Side-chain replacements in a nanobody against a DUF2500 family protein

The target is a DUF2500 family protein from Bacillota, possibly a single domain of it.

Target sequence: MKKEEAIIRVEATLVNKQTANYNAVEGLEDPMEMYELDFEANGKIVSFEVSIFEYQVVEVGMKGLLVYKGVDLISFGNWIKDFKMK

Starting nanobody (VHH) sequence: QVQLVESGGGLVQAGGSLRLSCAASGRITSFKIMGWYRQAPGKQRELVAAILINGWASYGDFVKGRFTISRGNAKNTVYLQMNSLSVEDTAVYYCAAVALDVRDVDIANPEDYGYWGQGTQVTVSS

Predicted structure:
């Protein structure tokens, strides 16, 4: 039985960002590159696949409030916003 | 199967230096994190250092600036430069790694590392 994941809010630093070549990833026939952000908070590394738009607005070294649920990035500082919240 | 292979351990006098190396052998994959743990007799494994692909690194508190982790030019290669060694540094040193697809890692929790080497002994004599 799957447990519902809680929303986590933590101050974090973006410590790594990288792209993956779709030729190395099984799935759809290379529809787009995969973009990954790695954050450090309290001795943990938490990682998210993000859109290119989210990827492009952040740089390694930025610090801010990271909000996420399981594998889903919700927001990070003032750079990545939850467009689903009104 | 990927196997991590350590080298560079040995006997050194207190105050001395050693450089440990680790490389992946076999089928090559990328790792999110590579690092070093150590285990002295009767103690639990403890984090020495960990490094991400871009060079961001974290160290165990006991390192106090004496050790430096770095990535090598070759993919999935990591080094540990150990300076100002003391008898308390005597332990088996293990290379460890976390796969790219792991999304939540406690850097200092050895259970979060899926890949381990066999270890290399470091002995510091007084």
């Amino acid at each position: 039985m799957k447990k519902e994941e809680a929303i986590i809010r933590v101050e974090a630093t973006l410590v790594n960002k990288q792209t993956a070549n779709y030729n190395a990833v099984e799935g759809l026939e290379d529809p787009m590159e995969m973009y990954e952000l790695d954050f450090e908070a309290n001795g943990k590394i938490v990682s998210f696949e993000v859109s290119i738009f989210e990827y492009q607005v952040v740089e390694v070294g930025m610090k801010g409030l990271l909000v996420y649920k399981g594998v889903d990035l919700i927001s990070f500082g003032n750079w990545i916003k939850d467009f689903k919240m009104k | 199967q990927v196997q991590l292979v350590e080298s560079g351990g040995g006997l050194v006098q207190a105050g001395g230096s050693l450089r440990l190396s680790c490389a992946a052998s076999g089928r090559i994959t990328s790792f999110k994190i590579m690092g070093w743990y150590r285990q002295a007799p009767g103690k639990q494994r403890e984090l020495v250092a960990a490094i991400l692909i871009n060079g961001w690194a974290s160290y165990g508190d006991f390192v106090k600036g004496r050790f430096t982790i770095s990535r090598g030019n070759a993919k999935n290669t990591v080094y540990l430069q150990m300076n100002s060694l003391s008898v308390e540094d005597t332990a088996v040193y293990y290379c460890a790694a976390v796969a790219l697809d792991v999304r939540d890692v406690d850097i200092a929790n050895p259970e979060d590392y899926g890949y381990w080497g066999q270890g290399t002994q470091v002995t510091v004599s007084s």

The site lies mostly on β-strands of the target. It includes acidic Glu36, Asp38, Glu40 and Glu49, polar Asn16 and Gln18, nonpolar Val15 and Ile45, and accessible backbone from Gly43 to Ser47. Numbering runs sequentially along each chain and follows no antibody scheme. Nothing here comes from an experiment: all structures and effects on binding are computed.

In the starting nanobody, CDR1 reaches the target's Glu36 and Asp38, CDR2 covers Val15 and Asn16, and CDR3 forms backbone hydrogen bonds with Gly43, Ile45 and Ser47, much like an added strand. Each candidate is made from the best design so far, called the template, and compared with it.

We begin with Lys32Asn in CDR1. The lysine forms salt bridges with the target's Glu36 and Asp38 and a hydrogen bond with Ser47. Should this replacement be made, recognition of the target is predicted to deteriorate. No reliable binding arrangement emerges, so new contacts cannot be assigned, but a short, neutral asparagine probably cannot stand in for a long cation beside two carboxylates.

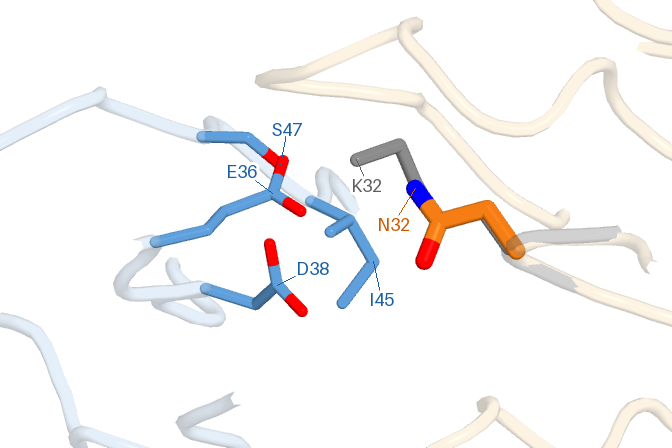
Lys32Asn overlaid on the template's pose, with the old side chain gray, the new one orange, and target Glu36, Asp38, Ile45 and Ser47 blue. In every panel, a dashed line is a polar contact in that particular model; the text counts only contacts that most of the models share.

The next candidate is Arg103Gly/Asp106Glu in CDR3. Arg103 pairs its backbone with target Ser47 and its charge with Glu49, while Asp106 rests against target Lys44. The resulting complex is likely looser than with the template, and its geometry is uncertain. Glycine removes a charge and may make the loop too flexible, although the effects of the two replacements cannot be separated.

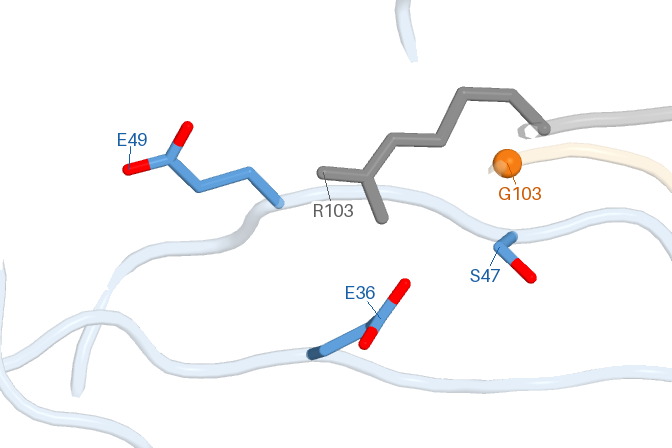
Arg103Gly beside target Glu36, Ser47 and Glu49.

Arg103Thr/Val105Tyr changes the same arginine along with a valine whose backbone bonds to that of target Ile45. With this pair, the binder is expected to bind less avidly. It cannot be placed with confidence. The lost charge could be responsible, as could a bulky ring replacing a β-branched residue well suited to strand pairing.

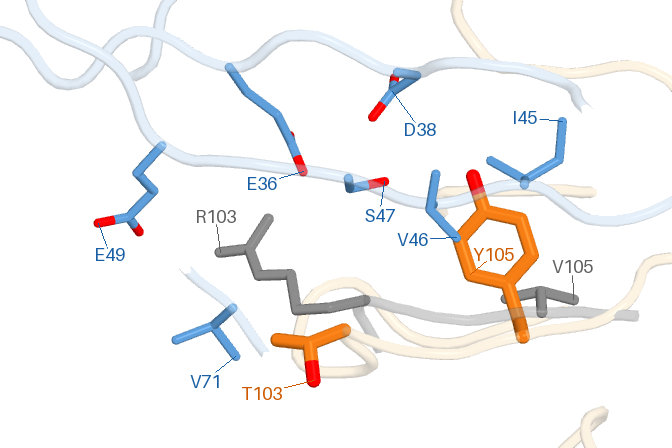
Arg103Thr/Val105Tyr overlaid on the template's pose, near target Glu36, Ile45, Ser47 and Glu49.

Ile33Arg/Asn54Thr spans CDR1 and CDR2. Ile33 only grazes target Ile45, whereas Asn54 lies against target Asn16 and hydrogen-bonds to it and to the Val15 backbone. Given these replacements, the candidate is expected to fall short of the template. Its contacts are unresolved. Arginine may be awkward beside a nonpolar residue, or threonine may miss the bonds that the amide makes.

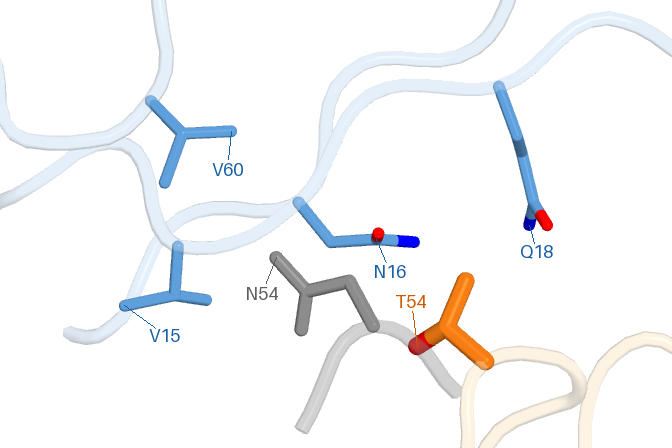
Asn54Thr with target Val15, Asn16, Gln18 and Val60.

Leu100Phe alters a CDR3 leucine in marginal contact with target Gln18 and Glu36. Judged against the template, this candidate's predicted hold is firmer, and it becomes the new template. The phenylalanine settles against target Gln18 and Tyr22, which suggests that a broad, flat ring covers surface that leucine hardly reaches in this setting.

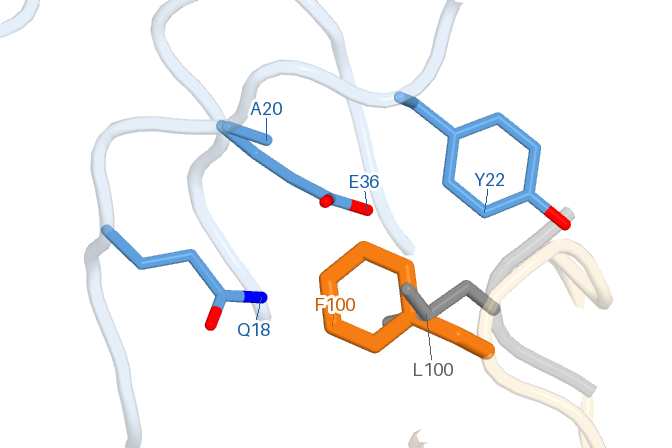
Leu100Phe with target Gln18, Ala20, Tyr22 and Glu36.

Thr29His changes a CDR1 residue that has no lasting contact with the target. Should it be made, predicted recognition deteriorates sharply, and no dependable complex is obtained. The contacts do not explain this result. One possibility is that threonine helps shape the loop that presents the binder's Lys32.

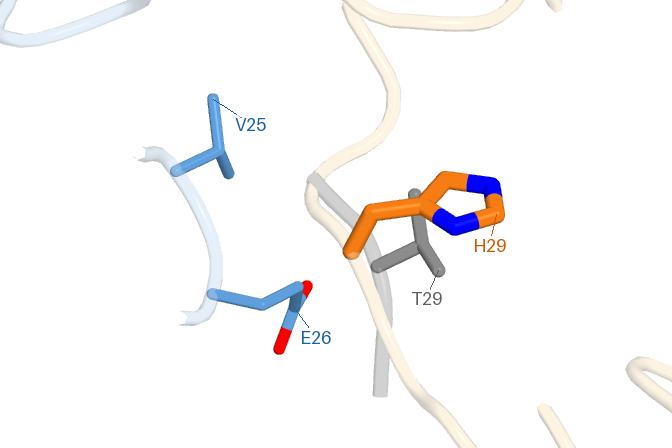
Thr29His overlaid on the template's pose, with target Val25 and Glu26.

In Lys32Gln/Leu52Ser, the lysine bridging target Glu36 and Asp38 is replaced together with a CDR2 leucine that leans on target Val15. This complex is likely far looser than with the template. Its structure is unsettled, and the loss may come from the missing charge, the missing nonpolar contact or both.

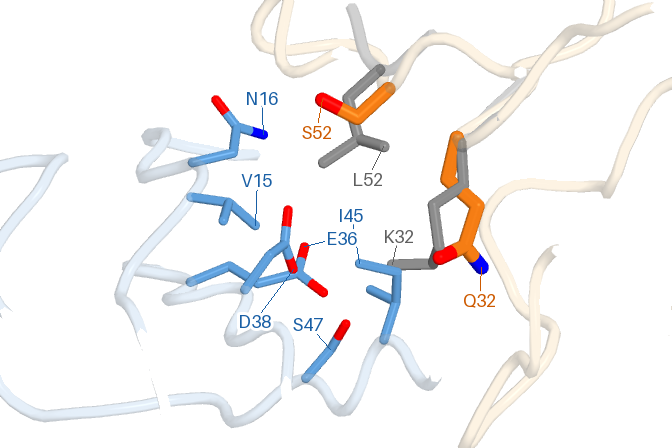
Lys32Gln/Leu52Ser overlaid on the template's pose, near target Val15, Asn16, Glu36 and Asp38.

Asn54Tyr revisits the asparagine that bonds to target Asn16 and the Val15 backbone. With tyrosine here, the binder is predicted to bind less avidly. The new residue makes a backbone hydrogen bond with target Asn16 and lies against Asn16 and Val60, but the bond to Val15 is gone. The added surface apparently does not repay the loss of a well-placed polar contact.

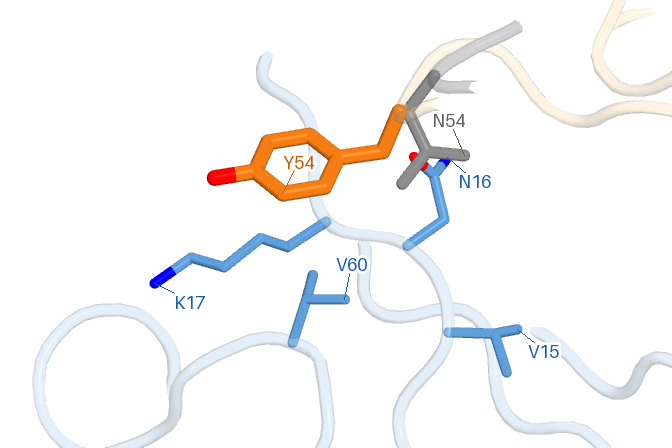
Asn54Tyr with target Val15, Asn16, Lys17 and Val60.

Now consider Lys32Arg/Asp106Ser. Lys32 engages target Glu36, Asp38 and Ser47, and Asp106 sits against target Lys44. Given this pair, the candidate is expected to surpass the template, and both replacements are carried forward alongside Phe100. Arg32 keeps the lysine's salt bridges and hydrogen bond and also presses against Ser47, while Ser106 only brushes target Gly43 and Lys44. The binder's Arg103 gains a salt bridge with Glu36. Arginine's broader charged group may help, as may removing a negative charge from a binder facing an acidic site, but this candidate cannot tell us which.

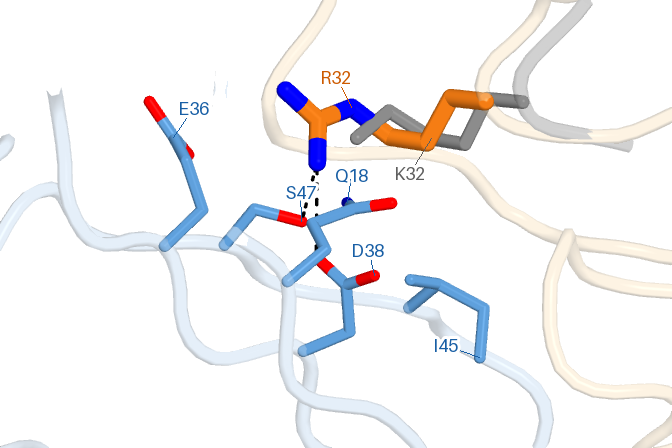
Lys32Arg with target Gln18, Glu36, Asp38, Ile45 and Ser47.

Arg32His/Phe100Tyr is made on this new template, where Arg32 bridges target Glu36 and Asp38, and Phe100 now lies over target Gln18, Ala20 and Glu36. Judged against the template, the candidate's computed hold is much looser, with no trustworthy placement. Histidine is short and mostly uncharged at neutral pH, and tyrosine adds a hydroxyl that needs room and a partner. Either could be the cause.

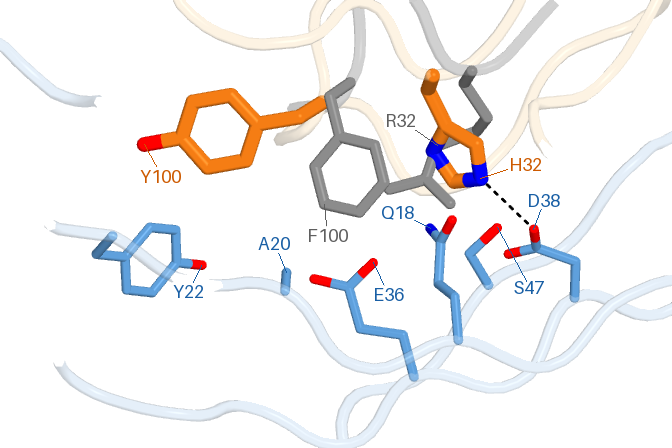
Arg32His/Phe100Tyr near target Gln18, Ala20, Glu36 and Asp38.

Arg103Thr now appears alone. In the template, the arginine forms a salt bridge with target Glu36, lies against Ser47 and pairs with its backbone. Should threonine take its place, recognition is predicted to deteriorate. Thr103 still touches Ser47 but makes neither the salt bridge nor the backbone bond. The binder also loses the packing of Arg32 against Ser47 and of Phe100 against target Ala20, so Arg103 seems to help seat its neighbours.

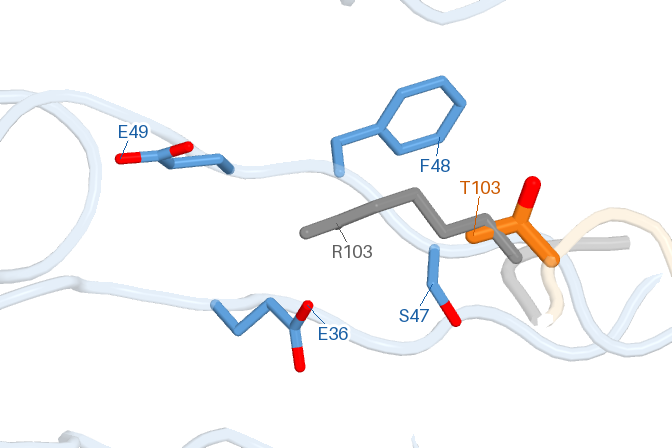
Arg103Thr with target Glu36, Ser47, Phe48 and Glu49.

Arg103Gly, also alone, exchanges the same partner of target Glu36 and Ser47 for glycine. The complex is likely much looser than with the template, and no clear binding mode is found. Glycine and threonine both lack the charge, so the larger penalty here may reflect the absence of any side-chain packing and a floppier backbone.

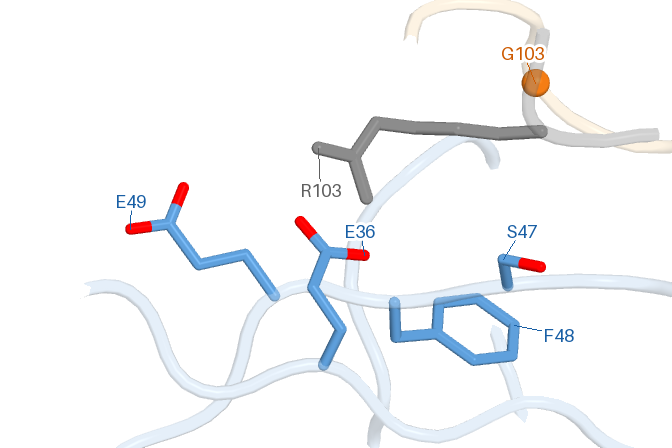
Arg103Gly overlaid on the template's pose, with target Glu36, Ser47, Phe48 and Glu49.

Trp56Met takes us back to CDR2, where the tryptophan covers target Val15, Glu40 and Ile45. With methionine, the modelled binder may well bind far less avidly. Its position on the target is uncertain. Methionine is nonpolar too, so the breadth and rigidity of the indole ring probably matter beyond simple hydrophobicity.

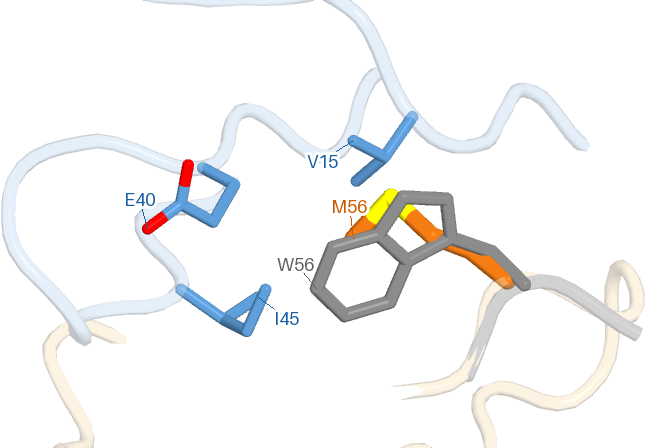
Trp56Met overlaid on the template's pose, with target Val15, Glu40 and Ile45.

Trp56Asn offers the same patch a small amide in place of the ring. Given this replacement, the candidate is expected to fall far short of the template. Again no contacts can be read with confidence. That a polar and a nonpolar substitute both fare poorly supports the inference that this patch favors a large, flat side chain.

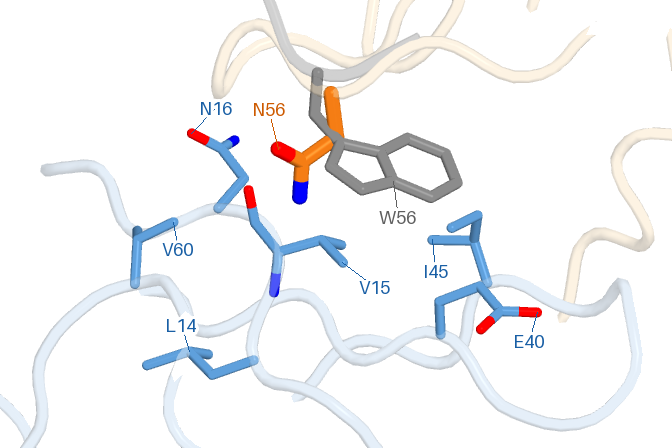
Trp56Asn overlaid on the template's pose, near target Val15, Asn16, Glu40 and Ile45.

Arg32Lys restores the starting residue opposite target Glu36, Asp38 and Ser47, leaving the binder's Ser106 in place. Judged against the template, the predicted hold is neither appreciably firmer nor looser, and Arg32 stays. Lysine keeps the salt bridges and the hydrogen bond, giving up only the packing against Ser47. Either long cation seems to serve, which points to Asp106Ser as the likelier source of the gain from Lys32Arg/Asp106Ser.

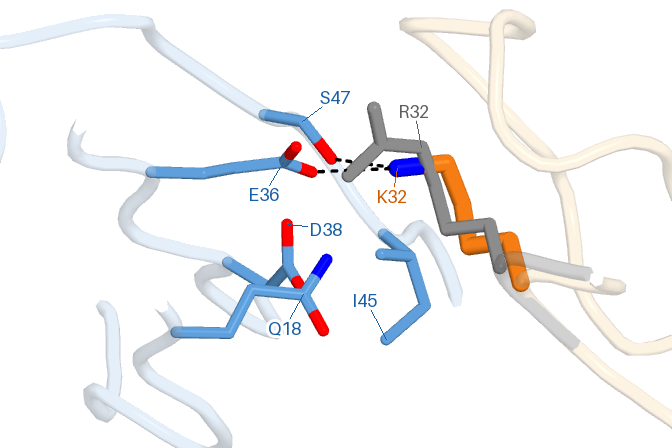
Arg32Lys with target Gln18, Glu36, Asp38, Ile45 and Ser47.

Phe100Leu is another reversion, this time of the ring lying over target Gln18, Ala20 and Glu36. Should it be made, recognition is predicted to continue essentially unaltered, and the template keeps Phe100. Leucine only skims those residues. Elsewhere, the binder's Arg103 gains a hydrogen bond to target Tyr22, and its Trp56 loses contact with target Ile45. These shifts may balance out, and the earlier advantage of phenylalanine appears to depend on the surrounding sequence.

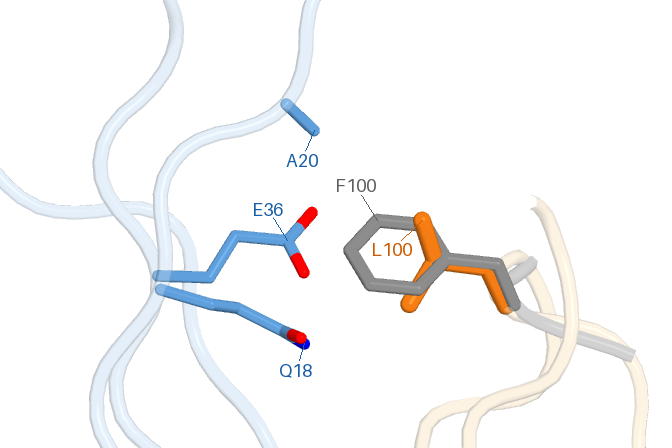
Phe100Leu with target Gln18, Ala20 and Glu36.

Arg32Asn puts an amide where arginine meets target Glu36, Asp38 and Ser47. The complex bearing it is likely far looser than with the template, and its arrangement cannot be established. As with Lys32Asn, the simplest reading is that this position needs positive charge and enough length to deliver it.

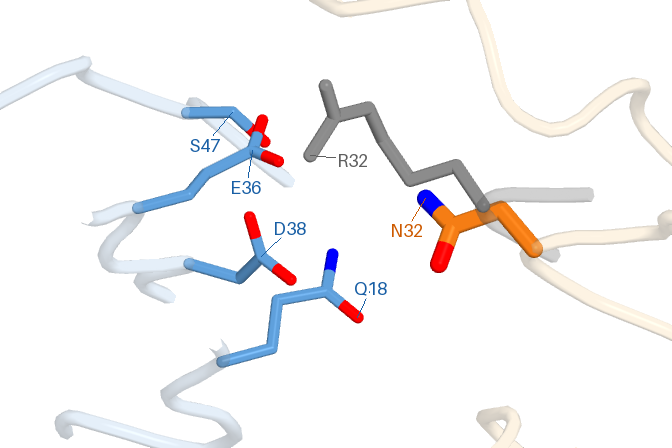
Arg32Asn with target Gln18, Glu36, Asp38 and Ser47.

Ile53Ser changes a CDR2 isoleucine that makes only glancing contact with target Asn16 and Gln18. With serine, the binder is predicted to bind far more avidly, and the replacement is kept. Ser53 hydrogen-bonds to both residues, and the binder's Leu52 now also rests against Asn16. A small hydroxyl probably suits these amides better than a branched hydrocarbon, and may let the loop sit closer.

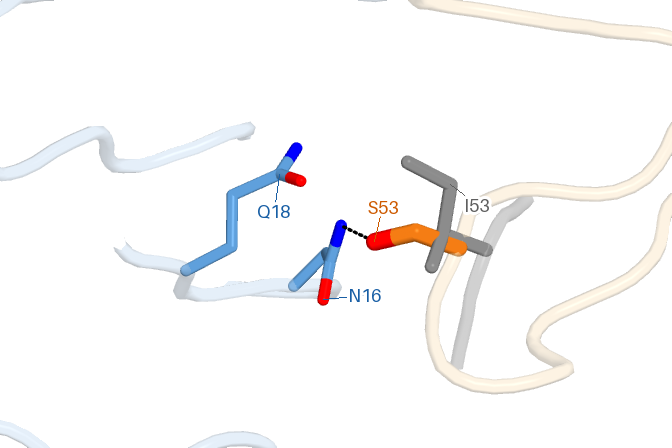
Ile53Ser with target Asn16 and Gln18.

The best design of the series therefore carries Lys32Arg/Ile53Ser/Leu100Phe/Asp106Ser. Its interface is modelled with confidence, and its predicted binding is far better than that of the starting nanobody.

Final sequence: QVQLVESGGGLVQAGGSLRLSCAASGRITSFRIMGWYRQAPGKQRELVAAILSNGWASYGDFVKGRFTISRGNAKNTVYLQMNSLSVEDTAVYYCAAVAFDVRDVSIANPEDYGYWGQGTQVTVSS

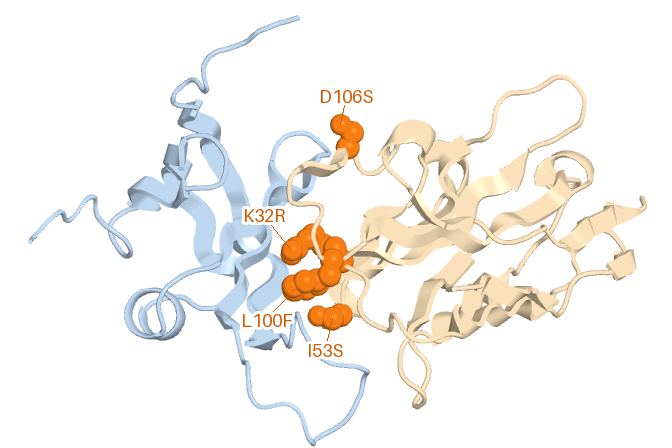
The whole final complex, with the target pale blue, the binder pale orange and the side chains that differ from the start as orange spheres.

Taken together, the predictions favor a binder that meets the target's Glu36 and Asp38 with long, positive side chains: arginine or lysine at position 32, and arginine at 103. They favor a CDR3 whose residues 103, 105 and 107 pair with the backbone of target Ser47, Ile45 and Gly43. In the final model, the binder's Asp104 also forms a salt bridge with target Lys44, while neutral serine appears preferable to aspartate at 106. Position 100 takes a nonpolar residue, with phenylalanine matching or bettering leucine.

In CDR2, the predictions favor tryptophan at 56 over target Val15, Glu40 and Ile45, with the binder's Leu52 nearby, and small polar residues, serine at 53 and asparagine at 54, to bond with target Asn16, Gln18 and the Val15 backbone. They argue against neutral residues at 32 or 103, smaller side chains at 56, isoleucine at 53 and tyrosine at 54. They also argue against histidine at 29, even though the threonine there makes no steady contact with the target.